# Mutating an antibody Fv against a PqqD family protein

The target is a PqqD family protein from Lentisphaerota: MKLNPFVMMREEFDGTGIVFDPDRNKAISLNSTGVAVWKVLASGGTEADAIHAILAEFSDVTEAQAKQDVAKFFGVLREKGLLTDE

The starting Fv, with VH and VL each numbered sequentially: VH: QVQLVQSGAEVKKPGSSVKVSCKASGGTSSFTSDHWVRQAPGQGLEYLGYIDTNSDVKNYNEKFKGRVTITADKSTSTAYMELSSLRSEDTAVYYCARVEQEYGSTSKMYWGQGTMVTVSS VL: DVVMTQSPLSLPVTLGQPASISCRSSQSVVNSEGDSYLYWFQQRPGQSPRRLIYKVSTRDSGVPDRFSGSGSGTDFTLKISRVEAEDVGVYYCMQSFEFPVTFGQGTKLEIK

Predicted starting complex, target first:
């Protein structure tokens, strides 16, 4: 799965983020877990890498919950046209 | 409005490294990313990778097998591309390109003047 | 990687006549919402590339209306309605649908 390299993300001081597609002038808000997942994917990481990053960064999250959260996040990205299946 | 000025031409030996700078001047702000593209003499354009300066996200074209490093210094508005273990086929003009975005506007794309890197024995 | 294939690679044109350049991608560059990430760039002799068209058909600021883009899916076309001397250069299609960004081989437009 691969992201559009022109899509940018701005992290806010509270750990949330805004993902912005400059060619569509479209923005999506991210919570702190979403920011962590975005950084992994945009750097060329895998779904497994994203699950690992959530488990390393958030001490109160189980592996099962991390997998579910990552899958939901990918679903949102695909629905918004930001993520490809290739 | 925005001008990208790259460092000067370089002549390098095989096996060495080169670091090209790209300094932005003018009204830079908000959402920015810096992209690097090269063009071997008489050839087409080839993408190296980028840095999103807002999130510190970087990604590199795997073709270069970890030889490329892209960084930015926000305090000087300067991006850098370093290519190591140089080979003769790395002889090319290296361009930086900046994508700038403000919410509610269309994107702007700016290109540096290019930096010739010649790799020869 | 998405392979971008242009034709022709060399395009001699009589001044004032139309020109047409094809670009084909090895896979769809259209997202789930129907947006296409297909771009056209112009590189005049001795100059840096310049973005002409983004999202298949939207001209960038300052680009003359004699330039137009069209296409869908994997097949795209850049047209110049009447070629002028300043149009000499190399034209590239490009996709940003997925990393890494990839370019076509380029089409060299010359006045014959």
């Amino acid at each position: 799965m691969k992201l559009n390299p022109f899509v940018m993300m701005r992290e806010e001081f509270d750990g949330t983020g805004i993902v912005f597609d400059p060619d569509r002038n479209k923005a999506i808000s991210l919570n702190s877990t979403g920011v962590a997942v975005w950084k992994v994917l945009a750097s060329g990481g895998t779904e497994a890498d994203a699950i690992h990053a959530i488990l390393a960064e958030f001490s109160d999250v189980t592996e099962a919950q991390a997998k579910q959260d990552v899958a939901k996040f990918f679903g949102v990205l695909r629905e918004k046209g930001l993520l490809t299946d290739e | 409005q925005v001008q990208l000025v790259q460092s000067g031409a370089e002549v390098k030996k095989p096996g060495s490294s080169v670091k090209v700078s790209c300094k932005a001047s003018g009204g830079t702000s908000s959402f920015t990313s810096d992209h690097w593209v090269r063009q071997a003499p008489g050839q087409g354009l080839e993408y190296l990778g980028y840095i999103d300066t807002n999130s510190d996200v970087k990604n590199y074209n795997e073709k270069f097998k970890g030889r490329v490093t892209i960084t930015a210094d926000k305090s000087t508005s300067t991006a850098y591309m370093e290519l190591s273990s140089l080979r003769s086929e790395d002889t090319a003009v290296y361009y930086c390109a900046r994508v700038e975005q403000e919410y509610g506007s269309t994107s702007k794309m700016y290109w540096g003047q290019g930096t010739m890197v010649t790799v020869s024995s | 990687d998405v392979v971008m294939t242009q034709s022709p690679l060399s395009l001699p044109v009589t001044l004032g006549q139309p020109a047409s350049i094809s670009c084909r991608s090895s896979q769809s560059v259209v997202n789930s919402e129907g947006d296409s990430y297909l771009y056209w760039f112009q590189q005049r002799p001795g100059q840096s590339p310049r973005r002409l068209i983004y999202k298949v058909s939207t001209r960038d600021s300052g680009v003359p209306d004699r330039f137009s883009g069209s296409g869908s899916g994997t097949d795209f076309t850049l047209k110049i309605s009447r070629v002028e001397a300043e149009d000499v250069g190399v034209y590239y299609c490009m996709q940003s649908f997925e990393f890494p960004v990839t370019f076509g081989q380029g089409t060299k437009l010359e006045i014959k």

All structures and mutation effects described here come from computational prediction, not from measurement.

(1) The first variant carries VL p.Tyr39Phe. In CDR-L1, the tyrosine rests against target Phe6 and Asp23 and hydrogen-bonds to Asp23. Placed in the starting design, the mutation seems unfavorable to predicted binding, so that design remains the current lead. The variant has no reliable modelled pose. Because phenylalanine lacks only the hydroxyl, losing the bond to Asp23 is the likely cause.

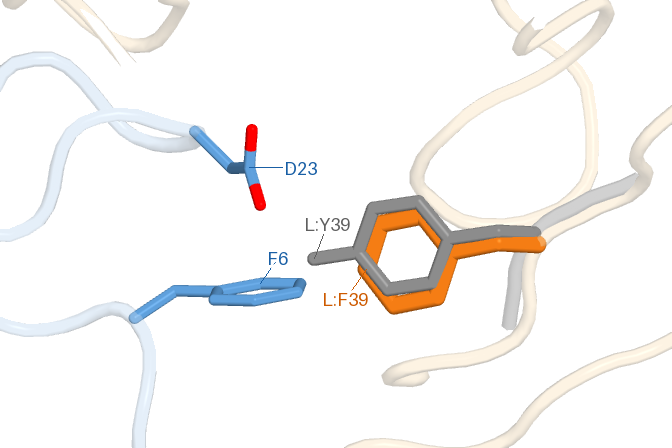
VL p.Tyr39Phe laid onto the earlier design's pose, with the old side chain gray, the new one orange, and target Phe6 and Asp23 blue. These views use one predicted model apiece and draw its polar contacts as dashes; the text follows the consensus of the predictions, so the two can differ.

(2) VL p.Glu33Trp replaces a CDR-L1 glutamate that forms salt bridges with target Arg24 and Lys26 and lies against Lys80. The mutation seems to diminish predicted affinity and is dropped. Its new contacts are uncertain, but a bulky, neutral ring probably cannot replace an acid in this positively charged patch.

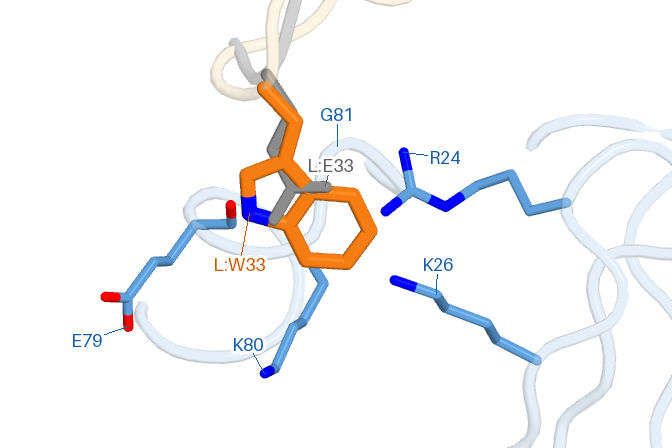
VL p.Glu33Trp with target Arg24, Lys26 and Glu79 through Gly81.

(3) VH p.Val57Trp enlarges a CDR-H2 valine that sits against Lys39 and Ala42 on a target helix. This variant is predicted to bind more weakly than the current lead, and valine stays. No dependable pose emerges; there may be too little room for tryptophan beside the helix.

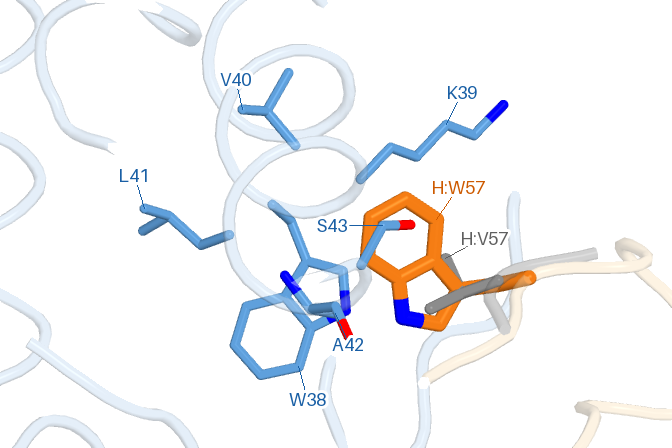
VH p.Val57Trp laid onto the earlier design's pose, with target Trp38 through Ser43.

(4) VH p.Asn54Gly removes a CDR-H2 side chain that leans on target Arg10. Predicted affinity increases, and the variant becomes the current lead. Gly54 makes a backbone-to-backbone hydrogen bond with target Glu11, VH Ser55 gains one with target Met9, and VH Ser30 now hydrogen-bonds to target Arg10. Glycine can adopt backbone angles that other residues resist, which plausibly lets the loop pair with this target strand.

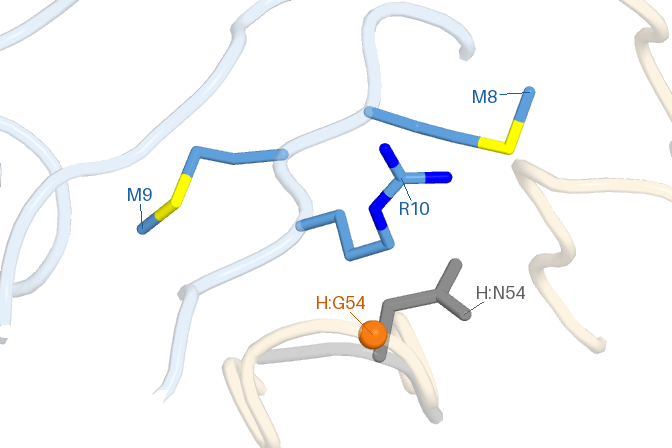
VH p.Asn54Gly with target Met8, Met9 and Arg10.

(5) VH p.Ser105Thr adds a methyl group to a CDR-H3 serine that only grazes target Asn25. The mutation appears inconsequential for predicted binding and is not kept. Threonine brushes Asn25 just as lightly, so the methyl probably finds little to engage or obstruct.

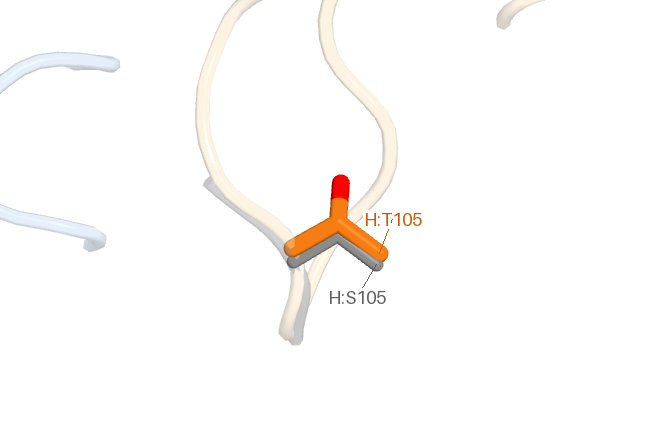
VH p.Ser105Thr, with no target residue close enough to be drawn.

(6) VH p.Ser33Thr makes the same substitution in CDR-H1, where the serine lies against target Met8. It seems to diminish predicted affinity sharply and is discarded. The variant cannot be placed on the target with confidence. A reasonable inference is that the fit around Met8 is too close for a branched side chain: the cost of a methyl depends on its surroundings.

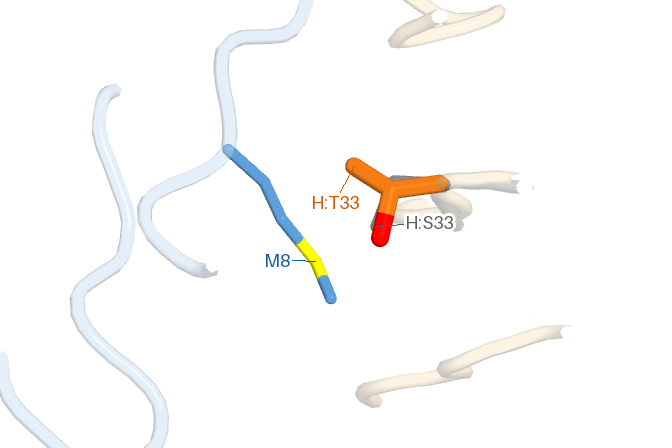
VH p.Ser33Thr with target Met8.

(7) VH p.Asp52Trp/p.Val57Glu changes two CDR-H2 residues. Asp52 touches target Met8 and hydrogen-bonds to the Met9 backbone, while Val57 meets target Lys39 and Ala42. This variant is expected to bind far more weakly than the current lead, and neither mutation is kept. There is no trustworthy pose to inspect. Tryptophan may crowd the strand and forfeit the hydrogen bond, and glutamate may suit the helix contact poorly, but their effects cannot be separated.

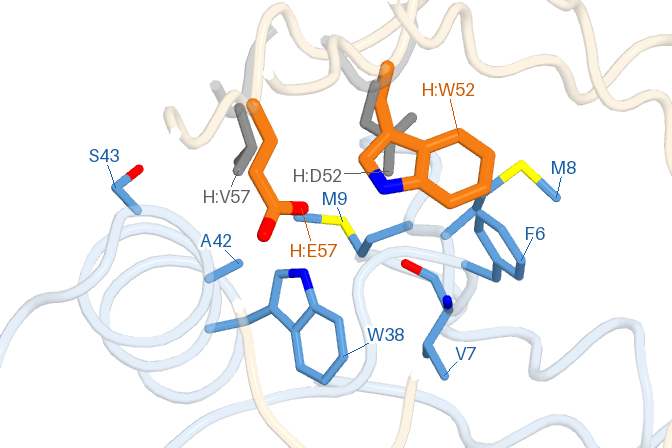
VH p.Asp52Trp/p.Val57Glu laid onto the earlier design's pose, with target Phe6 through Met9, Trp38, Ala42 and Ser43.

(8) VH p.Gln101Arg alters a CDR-H3 glutamine that contacts target Phe20 and Pro22. Computed affinity falls steeply relative to the current lead, so glutamine stays. The new arrangement is uncertain, but a longer, charged side chain is probably hard to accommodate against these nonpolar rings.

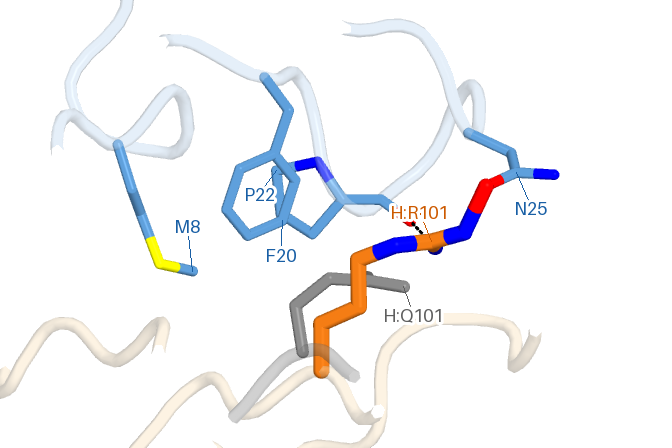
VH p.Gln101Arg with target Met8, Phe20, Pro22 and Asn25.

(9) VH p.Lys58Trp replaces a CDR-H2 lysine whose backbone hydrogen-bonds to target Ser43. The mutation seems to make little difference to predicted binding and is not adopted. Tryptophan keeps that bond, which may explain the tolerance, since the contact does not use the side chain. Elsewhere, VL Glu98 comes near the similarly charged target Glu86.

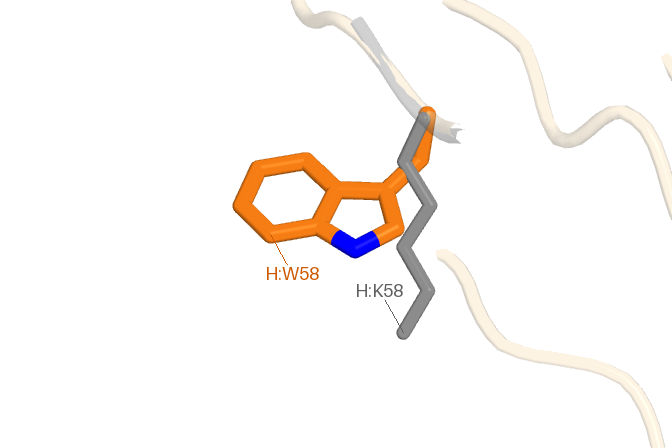
VH p.Lys58Trp, with no target residue near enough to be shown.

(10) VH p.Ser55Leu/VL p.Phe99Trp spans both chains. Ser55, in CDR-H2, rests on target Met9 and pairs with its backbone. Phe99, in CDR-L3, covers target Pro5 and bonds through its own backbone to target Lys2. The pair seems to reduce predicted affinity greatly and is dropped. Without a credible pose, crowding by either larger side chain is only a possibility, and neither can be singled out.

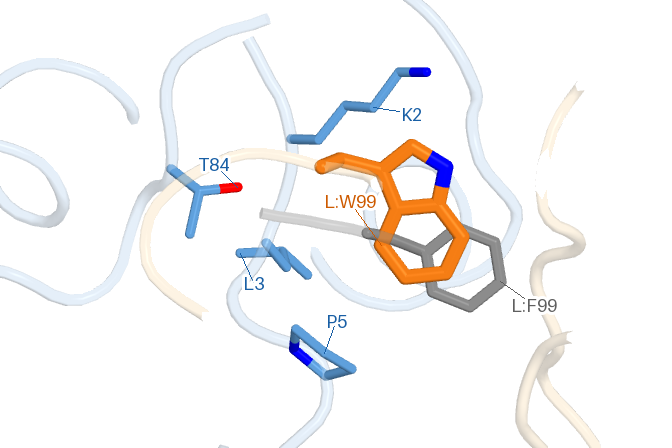
VL p.Phe99Trp with target Lys2, Leu3, Pro5 and Thr84.

(11) VL p.Phe99Val shrinks the same phenylalanine next to target Pro5 and Lys2. This variant is predicted to bind about as strongly as the current lead, which stays unchanged. Valine still contacts Pro5, although the backbone bond to Lys2 disappears, as does the packing of VH Asn59 against target Ser43. A smaller hydrophobic group apparently suffices here.

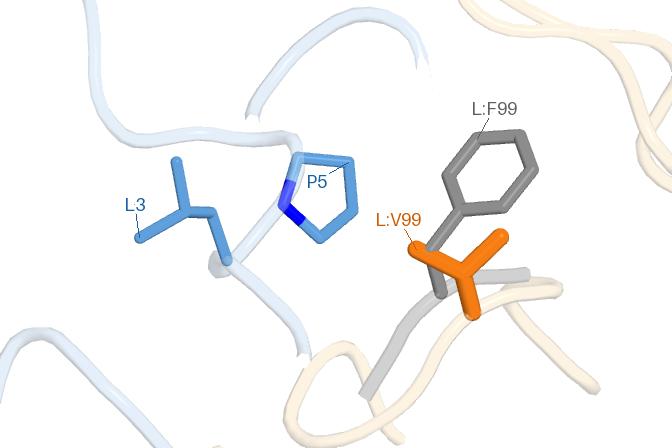
VL p.Phe99Val with target Leu3 and Pro5.

(12) VH p.Phe31Trp enlarges a CDR-H1 ring that lies across target Met8, Arg10, Ile18 and Phe20. Modelled affinity is roughly maintained, and the current lead keeps phenylalanine. Tryptophan touches the same residues, suggesting that this face of the strands accepts either aromatic group without rewarding extra size.

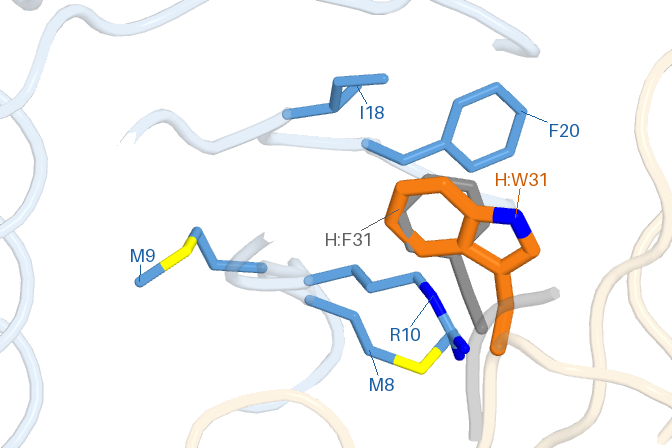
VH p.Phe31Trp with target Met8, Met9, Arg10, Ile18 and Phe20.

(13) VH p.Glu100Gln neutralizes a CDR-H3 glutamate that has no consistent target contact. The mutation seems favorable to predicted binding and joins the current lead. Gln100 only skims target Met8, but other contacts shift. VH Ser30 now packs against target Arg10, VH Met109 reaches target Phe6, and the VL Phe97 backbone bonds to target Asn4. Meanwhile, VH His35 and Tyr50 lose their packing with target Pro5, and VH Gln101 with target Pro22. Removing a charge near a nonpolar surface may help, though these mixed changes do not settle the reason.

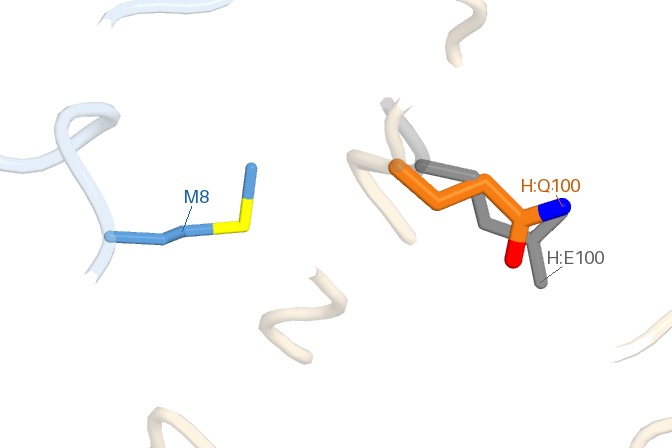
VH p.Glu100Gln with target Met8.

(14) VH p.Thr106Ile changes another CDR-H3 residue with no lasting target contact. It seems to enhance predicted affinity and is carried forward. Isoleucine makes no steady contact either, but VH His35 and Tyr50 regain target Pro5, and target Asn4 hydrogen-bonds to VL Ser96 instead of the VL Phe97 backbone. The benefit is presumably indirect, perhaps through the shape of the loop.

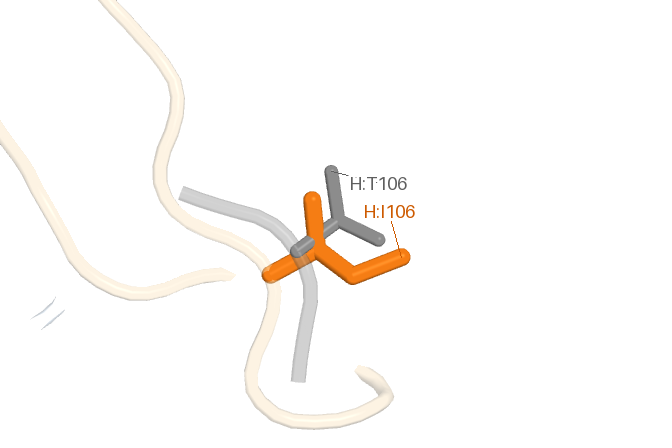
VH p.Thr106Ile, with no target residue within drawing range.

(15) VH p.Met109Phe/VL p.Glu98Gln alters CDR-H3 and CDR-L3 together. Met109 has only marginal contact with target Phe6, while Glu98 lies against target Lys2 and forms a salt bridge with it. This variant is predicted to bind more strongly than the current lead and replaces it. Phe109 settles against Phe6, and Gln98 still touches Lys2 without the salt bridge. VH Val99 gains contact with target Pro22, VL Tyr37 shifts its packing from target Asn4 to Asp21, and the VL Ser96 backbone bonds to target Asn4. Aromatic packing may help, as may removing a negative charge near target Glu86, but neither mutation is tested alone.

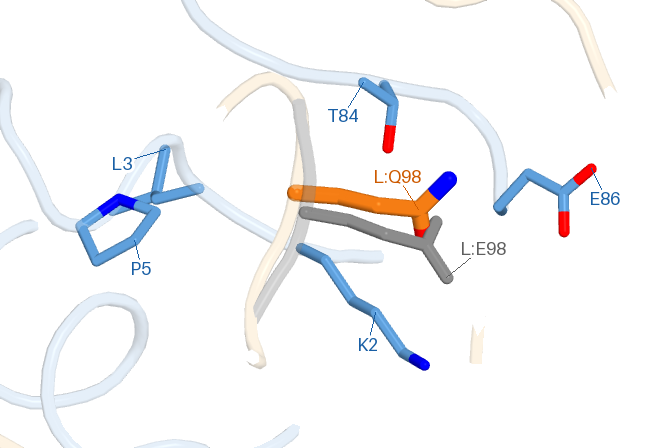
VL p.Glu98Gln with target Lys2, Leu3, Pro5, Thr84 and Glu86.

(16) VL p.Ser96Tyr replaces a CDR-L3 serine that touches target Phe6 and hydrogen-bonds to target Asn4 through both side chain and backbone. Predicted affinity decreases relative to the current lead, so serine stays. Tyrosine keeps the backbone bond and the Phe6 contact, but trades the side-chain bond to Asn4 for packing and a hydrogen bond with target Asp23. VH Ser107 and VL Tyr37 also gain contacts. However, VH His35 and Tyr50 lose target Pro5, and VH Val99 loses target Pro22. The larger ring probably disturbs the fit more than its new bonds can repay.

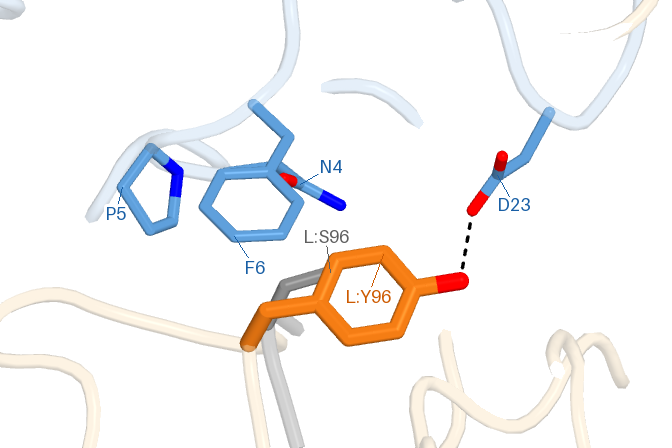
VL p.Ser96Tyr with target Asn4, Pro5, Phe6 and Asp23.

The best design overall is variant 15, which carries VH p.Asn54Gly/p.Glu100Gln/p.Thr106Ile/p.Met109Phe and VL p.Glu98Gln. It is predicted to bind far better than the starting Fv, and its interface is modelled with confidence.

Its sequence: VH: QVQLVQSGAEVKKPGSSVKVSCKASGGTSSFTSDHWVRQAPGQGLEYLGYIDTGSDVKNYNEKFKGRVTITADKSTSTAYMELSSLRSEDTAVYYCARVQQEYGSISKFYWGQGTMVTVSS VL: DVVMTQSPLSLPVTLGQPASISCRSSQSVVNSEGDSYLYWFQQRPGQSPRRLIYKVSTRDSGVPDRFSGSGSGTDFTLKISRVEAEDVGVYYCMQSFQFPVTFGQGTKLEIK

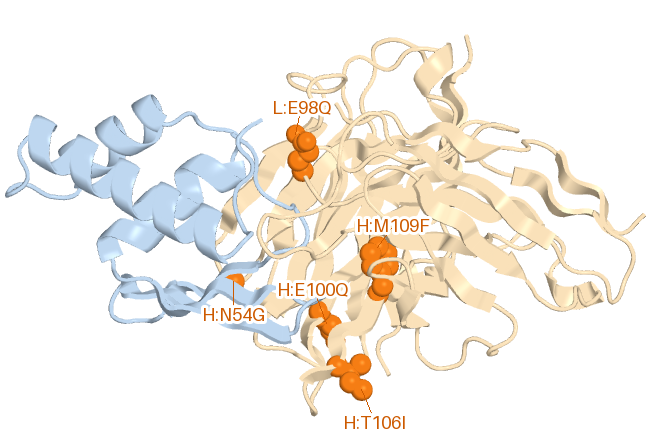
The whole final complex, with the target pale blue, the binder pale orange and the side chains that differ from the start as orange spheres.

The predictions favor a binder that surrounds target Pro5 and Phe6 with largely nonpolar and aromatic side chains, including VH His35, Tyr50, Val99 and Phe109 and VL Tyr39, Met94 and Val101. Phenylalanine or valine serves at VL 99, and phenylalanine or tryptophan at VH 31 covers the patch around target Met8 and Phe20. Among polar contacts, they favor an acid at VL 33 facing target Arg24 and Lys26, the VL Tyr39 hydroxyl for target Asp23, and a small serine at VL 96 for target Asn4.

They also favor glycine at VH 54, where the loop pairs with a target strand, and neutral glutamine at VH 100 and isoleucine at VH 106, although these two hardly meet the target. They argue against added bulk at VH 33, VH 57 and VL 96, and against arginine at VH 101. Large residues at VH 52, VH 55 and VL 99 also deserve caution when they exceed the original in size, though that evidence comes only from paired mutations.